Shaping a nanobody against a Flavobacterium G domain-containing protein

A surface that mixes hydrophobic side chains with charged ones poses an awkward chemical problem. Covering the hydrophobic groups is favorable, but it can strip water from neighboring charges and backbone groups, which then need new partners. The site considered here, a stretch of helices and loops on a G domain-containing protein from Flavobacterium, is such a surface, and the binder is a nanobody.

Target sequence: MRLAILIIGVQNSGKTSTIKKLINQYGDGVGKIMRSSWRNIYMDLRFKSLRLTAYCIPASPTEKNLDLVDRFIDWDNLPQTIILAEQLNGNKYANTISFLTSNGYHIISYNLSNSIGTGIWDRFDSVSERIKLNGRADEILDDIKKYINSNGVI

Starting nanobody sequence: QVQLQESGGGLVQAGGSLRLSCAASGSIGRFKLMGWYRQAPGKQRELVAHSLGKNGTLYADSVKGRFTISRDNAKNTVYLQMNSLKPEDTAVYYCNARQRISEDGTLSYWGQGTQVTVSS

A model of the two together, with the target as the first chain:
Amino acid sequence: MRLAILIIGVQNSGKTSTIKKLINQYGDGVGKIMRSSWRNIYMDLRFKSLRLTAYCIPASPTEKNLDLVDRFIDWDNLPQTIILAEQLNGNKYANTISFLTSNGYHIISYNLSNSIGTGIWDRFDSVSERIKLNGRADEILDDIKKYINSNGVI
Amino acid sequence: QVQLQESGGGLVQAGGSLRLSCAASGSIGRFKLMGWYRQAPGKQRELVAHSLGKNGTLYADSVKGRFTISRDNAKNTVYLQMNSLKPEDTAVYYCNARQRISEDGTLSYWGQGTQVTVSS
Repeated sequence: MRLAILIIGVQNSGKTSTIKKLINQYGDGVGKIMRSSWRNIYMDLRFKSLRLTAYCIPASPTEKNLDLVDRFIDWDNLPQTIILAEQLNGNKYANTISFLTSNGYHIISYNLSNSIGTGIWDRFDSVSERIKLNGRADEILDDIKKYINSNGVI
Repeated sequence: QVQLQESGGGLVQAGGSLRLSCAASGSIGRFKLMGWYRQAPGKQRELVAHSLGKNGTLYADSVKGRFTISRDNAKNTVYLQMNSLKPEDTAVYYCNARQRISEDGTLSYWGQGTQVTVSS
């Protein structure tokens, strides 16, 4: 079963920061600029034998004006797991969803609110950034673990 | 230069079937991503289906279960089998092929279009 982790929000809402936090907290880390690449996500950092390898696309298809399918034109096989960002009302959003569903991806999605609030998916400021990003990474990892347990070892 | 040649359009009764073909020619070799778009009068051109060969397909929700895209890679040709046709499927259908030219760029090629008319 293919898996897609989808971070949805308006431009500059923290989509890339959320993906970076996941990789920095539970993966092999990422520098200041994150390009699309394969990343390991570890279920327990103390015992790195259990991991999920995913293709991470931090720039949304809408923001890049590049359909998701276009990234895979020269690929021999589609990724088993994709982690990506998208804009809900973006001109590529429907194509992105249709590509994932048509190719058998189970989608776990997270909606970034543009509202100020106390929720971890609400807009953050400089005071709340660390706490909210930590909470987001924890929730995503927990959902990945639940998915793996429900669908067997990947 | 790449050229796309569509065929198979025409007039059909509702509930009927048509099969569209699109052959790509030129010196560019095999296109990995080929597909179909359509444009009805007064509407924007919309995606109908893409084929990325063995690596997947994409269908618009409005055609899922009724249309099937397929490819003959040896002939660099893509087909669209259109079953259970409805009057709202009436449009000019355009073949599209895409070629990756850089990390963030693709080049699109378009056919001239073929008319599909579904009468009630």

All complexes are computed models, and every binding outcome is a prediction drawn from them rather than a measurement. Residues are numbered sequentially along each chain, not by an antibody scheme. Each mutant is made from, and compared with, the best design so far, called the incumbent. The first incumbent is the starting nanobody, which cannot be placed reliably on the target.

1. K32F+R98K, in CDR1 and CDR3 respectively, decreases predicted affinity. The first mutation replaces a positive charge with an aromatic ring, and the second trades a guanidinium group for an amine with fewer hydrogen-bond donors. Neither design has a dependable binding geometry, so contacts cannot explain the loss, and the two effects cannot be separated. The starting sequence stays.

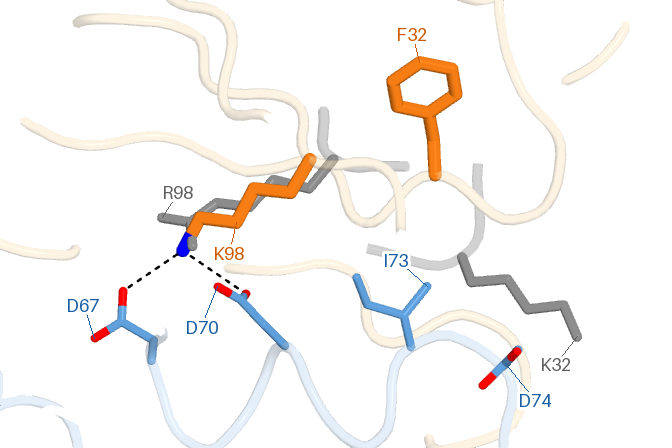
Close-up of K32F+R98K near target D67, D70, I73 and D74, with old side chains in gray, new ones in orange and target residues in blue. Here and below, any dashes link polar atoms that lie close in one sampled model; some don't hold up in repeat predictions, and the text doesn't count them.

2. With L33I, in CDR1, the modelled interaction gets weaker. Isoleucine matches leucine in size but branches closer to the backbone, which changes both its shape and its conformational preferences. That difference may matter here, although the nanobody's placement is too uncertain to point to any contact. L33 is retained.

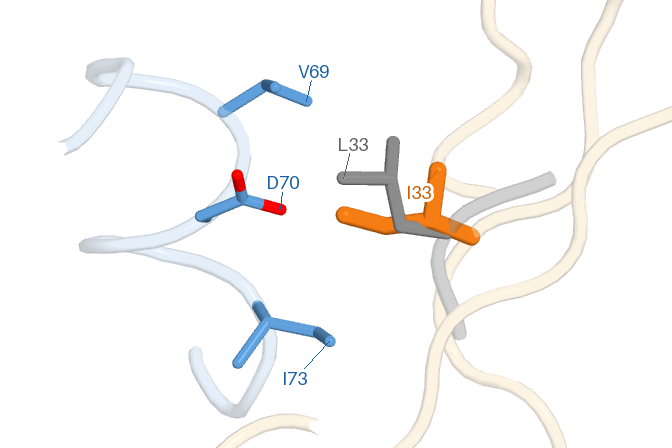
The L33I mutation, shown with target V69, D70 and I73.

3. L58A, in CDR2, is predicted to be highly advantageous. The nanobody now takes up a defined position, with A58 just grazing the target's helical residues S98, F99 and S102. So light a contact is unlikely to supply much attraction. More plausibly, leucine is too bulky to sit against this helix, and trimming it lets the surrounding surfaces meet. L58A is carried forward.

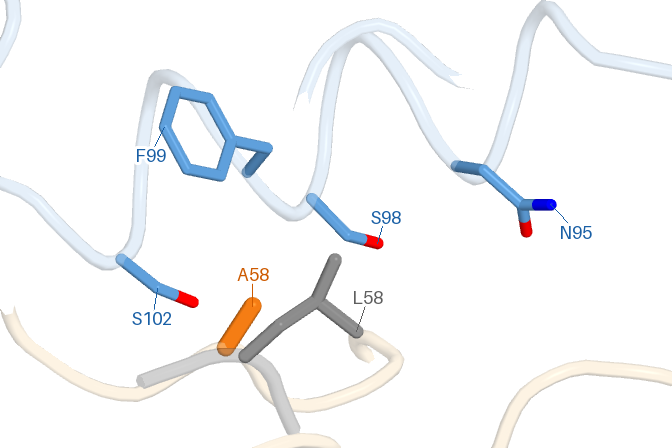
Binder position 58 in the L58A mutant, beside target N95, S98, F99 and S102.

4. Predicted affinity is essentially unchanged by N55Q, also in CDR2. The binder's N55 hydrogen-bonds to the backbone of target W75 and D76 and rests against L78. Glutamine keeps the bond to W75 and leans on D76 instead. The longer amide seems to offer an equivalent way of meeting this target loop, and the incumbent stands.

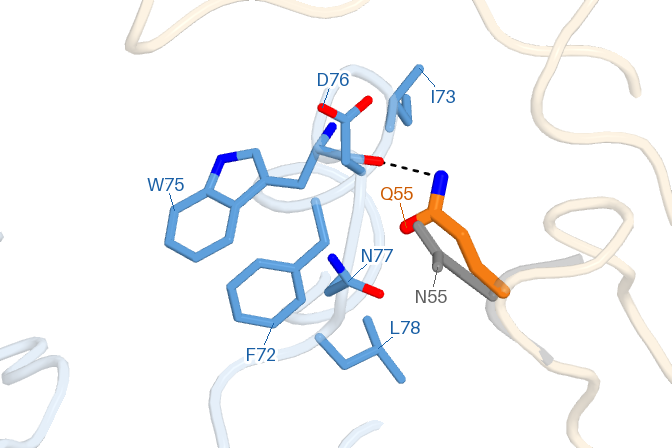
N55Q alongside target W75, D76, N77 and L78.

5. L52F+N55F makes the modelled interaction much weaker. In the incumbent, CDR2 residue L52 nestles against target V69, F72 and I73. Phenylalanine there keeps V69 but exchanges the others for L78 and F99, while binder H50 loses its own contact with V69. At position 55, the ring gives up the backbone hydrogen bonds and finds no lasting partner. Either ring, or both, may fit poorly, and neither is kept.

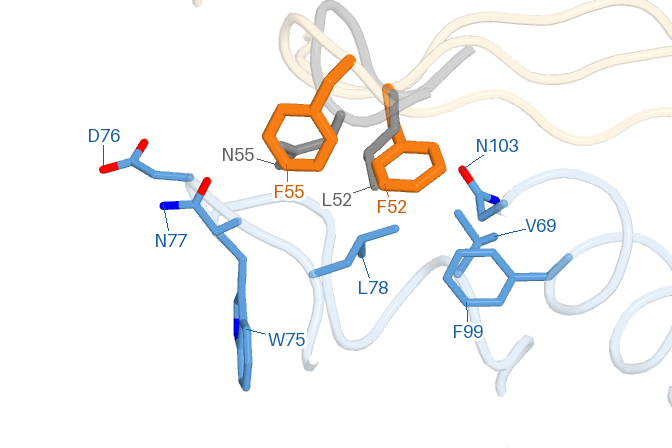
L52F+N55F, with target residues including V69, W75, L78 and F99.

6. G56Q, in CDR2, is predicted to be tolerated, with no real gain. Glycine only brushes target N103, whereas glutamine reaches L78. Meanwhile, binder N55 loses its contact with L78 and its hydrogen bond to the W75 backbone. One residue appears to gain at its neighbor's expense, so G56 remains.

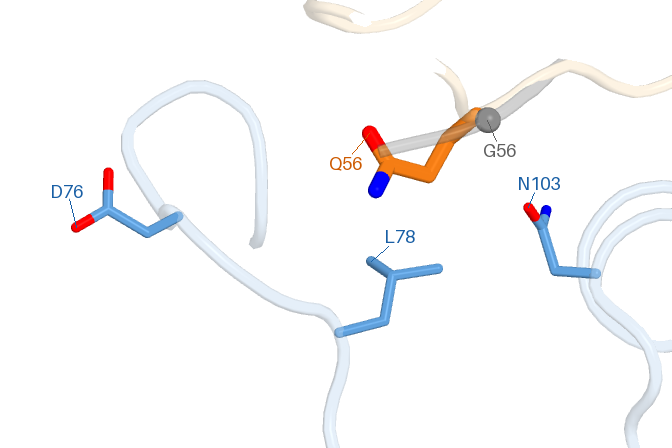
G56Q in the vicinity of target D76, L78 and N103.

7. Predicted affinity decreases sharply with L52G+T57N. The incumbent uses L52 to cover target V69, F72 and I73, and the backbone of T57 to hydrogen-bond with target N103. The mutant has no reliable placement at all. Glycine removes a hydrophobic side chain and loosens CDR2, which is a plausible cause, but T57N may contribute too. Both are discarded.

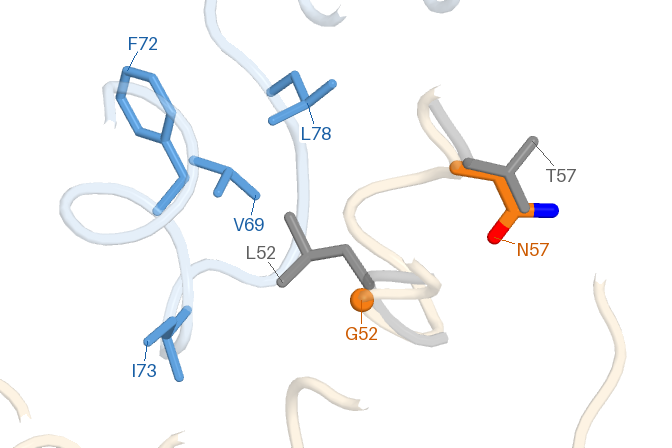
L52G+T57N, shown with target V69, F72, I73 and L78.

8. L33S is predicted to be severely damaging. The binder's L33 lies against target V69 and I73, and with serine in its place the complex is no longer well defined. A small polar side chain presumably cannot cover these aliphatic groups. Because this is a single mutation, it is good evidence that L33 anchors the modelled interface. Leucine stays.

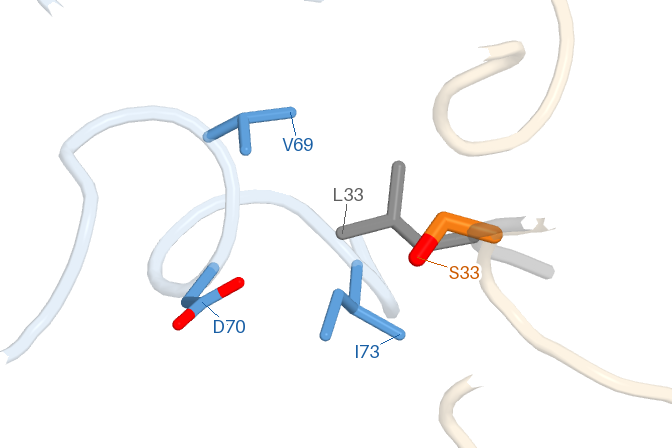
The L33S mutant laid onto the incumbent's pose, with target V69, D70 and I73.

9. The modelled interaction gets weaker with G56P+R100K. Proline, like glycine, only skims target N103, but binder N55 loses its hold on the W75 backbone and L78. In CDR3, R100 hydrogen-bonds to the backbone of target D70 and R71 and lies along D70, R71 and I73; lysine keeps just the R71 bond and the I73 contact. A new salt bridge from binder D104 to target R71 and a hydrogen bond from binder T106 to target D70 evidently do not compensate. Proline may strain CDR2, though this pair cannot establish that. The incumbent is unchanged.

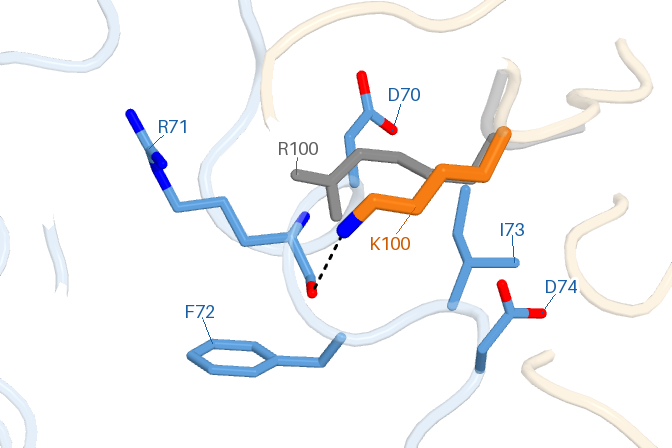
The R100K mutation, with target D70, R71, F72, I73 and D74.

10. L33I+D104I brings a large decrease in predicted affinity. The incumbent has L33 against target V69 and I73, and a salt bridge from CDR3 residue D104 to target K64. The mutant cannot be positioned with confidence. L33I is already unfavorable alone in mutant 2, which makes it a suspect, but replacing a charge with a hydrophobic group could add to the cost. Neither is adopted.

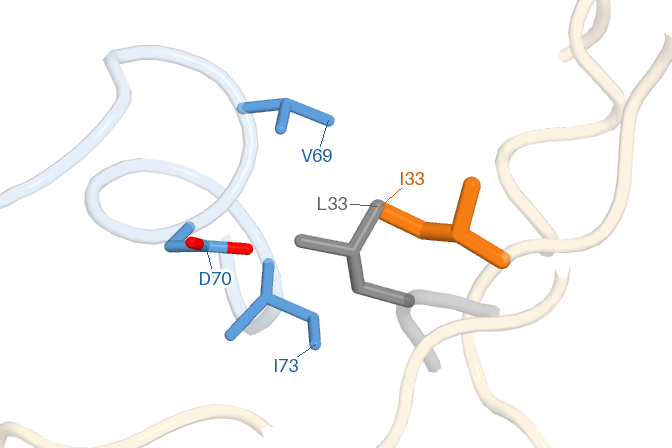
The L33I mutation next to target V69, D70 and I73.

11. With R100E, the modelled interaction becomes far weaker. Arginine's hydrogen bonds to the target backbone at D70 and R71 disappear, along with its packing, and glutamate sits near target D74. Reversing the charge might look sensible, since R100 lies close to the positive target R71. A carboxylate, however, cannot donate hydrogen bonds to backbone carbonyls, and it is probably repelled by D74. The mutant is set aside.

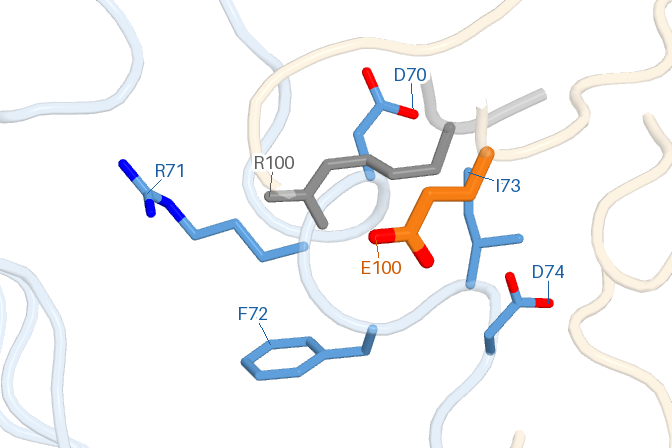
R100E beside the target segment from D70 to D74.

12. D104S leaves predicted affinity about where it is. The salt bridge to target K64 goes, and serine makes no persistent contact in its place. Salt bridges often yield little net energy because both charges must shed water to pair, which may be the case here. This also suggests that loss of the bridge alone does not explain mutant 10. The incumbent keeps D104.

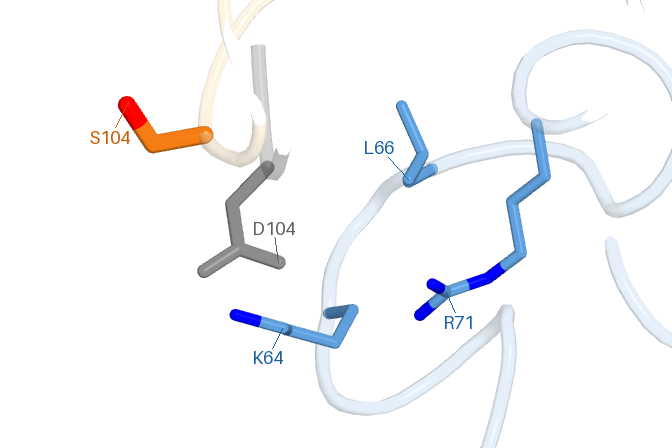
D104S, shown with target K64, L66 and R71.

13. Predicted affinity increases with N55I. Asparagine's hydrogen bonds to the target backbone give way to packing along W75, D76, N77 and L78, although binder R100 stops resting on target D70. A compact aliphatic group probably fits this loop well while avoiding the cost of dehydrating an amide. Shape may matter too, since phenylalanine finds no stable contact here in mutant 5, albeit alongside L52F. N55I joins L58A in the incumbent.

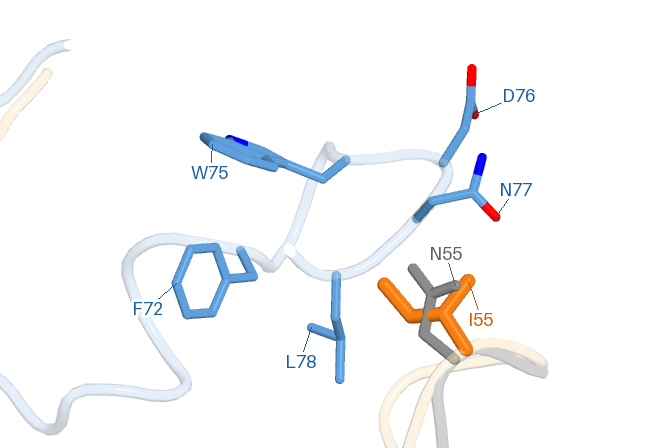
N55I with target F72, W75, D76, N77 and L78.

14. On its own, R100K is predicted to be tolerated but no better. Lysine preserves the hydrogen bond to the backbone of target R71 and the contact with I73, while giving up the D70 backbone bond and the packing against R71. A long, positive hydrogen-bond donor seems sufficient. This points toward G56P as the liability in mutant 9, although the background differs at position 55. The incumbent holds.

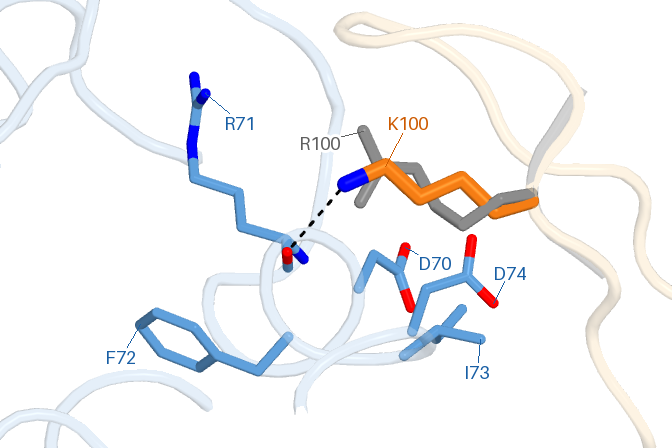
R100K against target residues D70 through D74.

15. R100K+T106V makes the modelled interaction stronger. K100 behaves as in mutant 14. Further along CDR3, T106 touches and hydrogen-bonds to target D70; valine loses the bond but stays against D70 and also reaches target L66. Since R100K alone is neutral, the gain is best assigned to T106V, at least in the presence of K100. Swapping a hydroxyl for a methyl group likely suits the nearby leucine. Both mutations are carried forward.

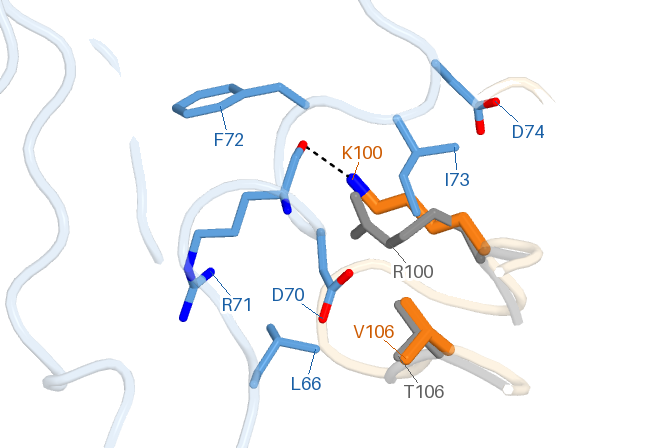
R100K+T106V, with target residues including L66, D70, R71 and I73.

16. L52I is predicted to be damaging. Leucine spans target V69, F72 and I73, whereas isoleucine reaches only V69. Binder H50 also loses V69, and a new contact between binder A58 and target F99 does not make up the difference. Moving the branch toward the backbone apparently spoils the fit, even with size and hydrophobicity conserved. L52 is retained.

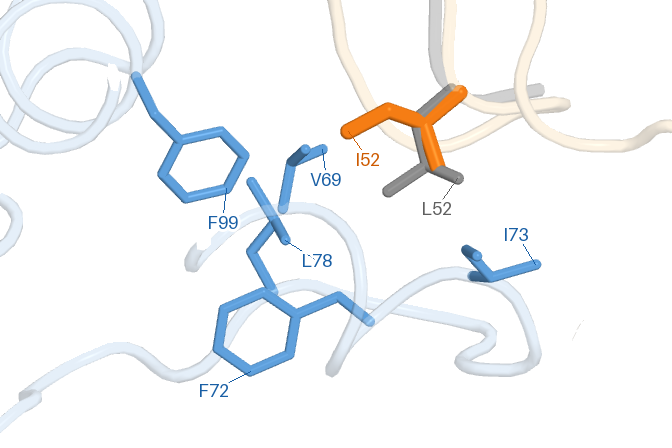
L52I amid target V69, F72, I73, L78 and F99.

17. Q99N, in CDR3, has no appreciable effect on the modelled interaction. Neither glutamine nor the shorter asparagine engages the target consistently, so the length of this side chain probably matters little to the interface. The incumbent stays.

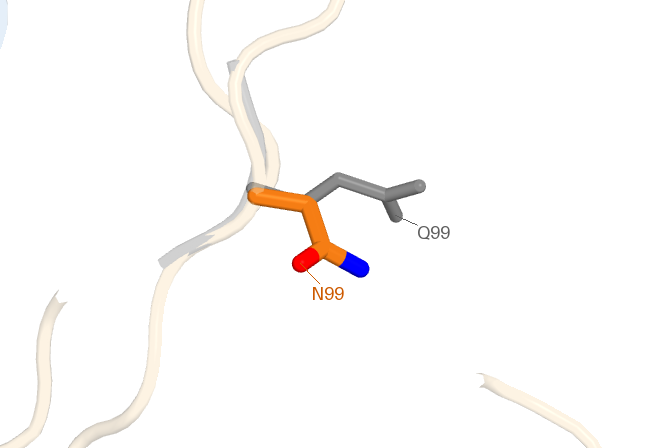
The Q99N mutation, with no target residue close enough to be drawn.

The best design overall is mutant 15, which carries L58A+N55I+R100K+T106V. Its predicted affinity is far higher than that of the starting nanobody, although confidence in the modelled interface is only moderate.

Final nanobody sequence: QVQLQESGGGLVQAGGSLRLSCAASGSIGRFKLMGWYRQAPGKQRELVAHSLGKIGTAYADSVKGRFTISRDNAKNTVYLQMNSLKPEDTAVYYCNARQKISEDGVLSYWGQGTQVTVSS

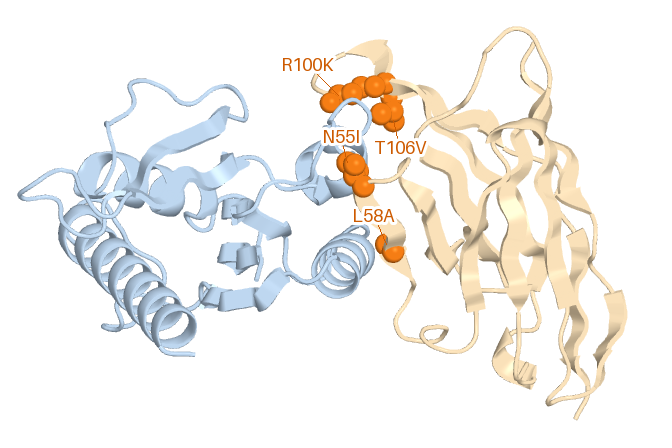
The whole final complex, with the target in pale blue, the binder in pale orange and the side chains that differ from the start as orange spheres.

The predictions favor, above all, a binder that covers the target's hydrophobic patch at V69, F72 and I73. Binder L33 and L52 do this, with H50 alongside, and leucine is preferred at both positions even over isoleucine. Around this core, the models favor a small residue at binder position 58, facing the target helix at S98, F99 and S102. They also favor compact aliphatic side chains over the original polar ones at two places: I55 along the target loop from W75 to L78, and V106 beside target L66.

Binder position 100 is best served by a long, positive donor, either arginine or lysine, that reaches the backbone of target R71 and lies against I73. Binder D104 pairs with target K64 and R71 in the final model, though serine is tolerated in an earlier incumbent. That model also shows salt bridges from binder R98 to target D67 and D70, backbone hydrogen bonds from binder T57 and Y59 to target N103 and S102 respectively, and framework contacts from binder L47 to target N95 and binder K64 to target T101. No single mutation tests the worth of these.

The predictions argue against a small polar residue at binder position 33, a branch next to the backbone at 33 or 52, leucine's bulk at 58 and a negative charge at 100. Phenylalanine at 52 or 55, glycine at 52 and proline at 56 also look risky, though each appears only in a double mutant.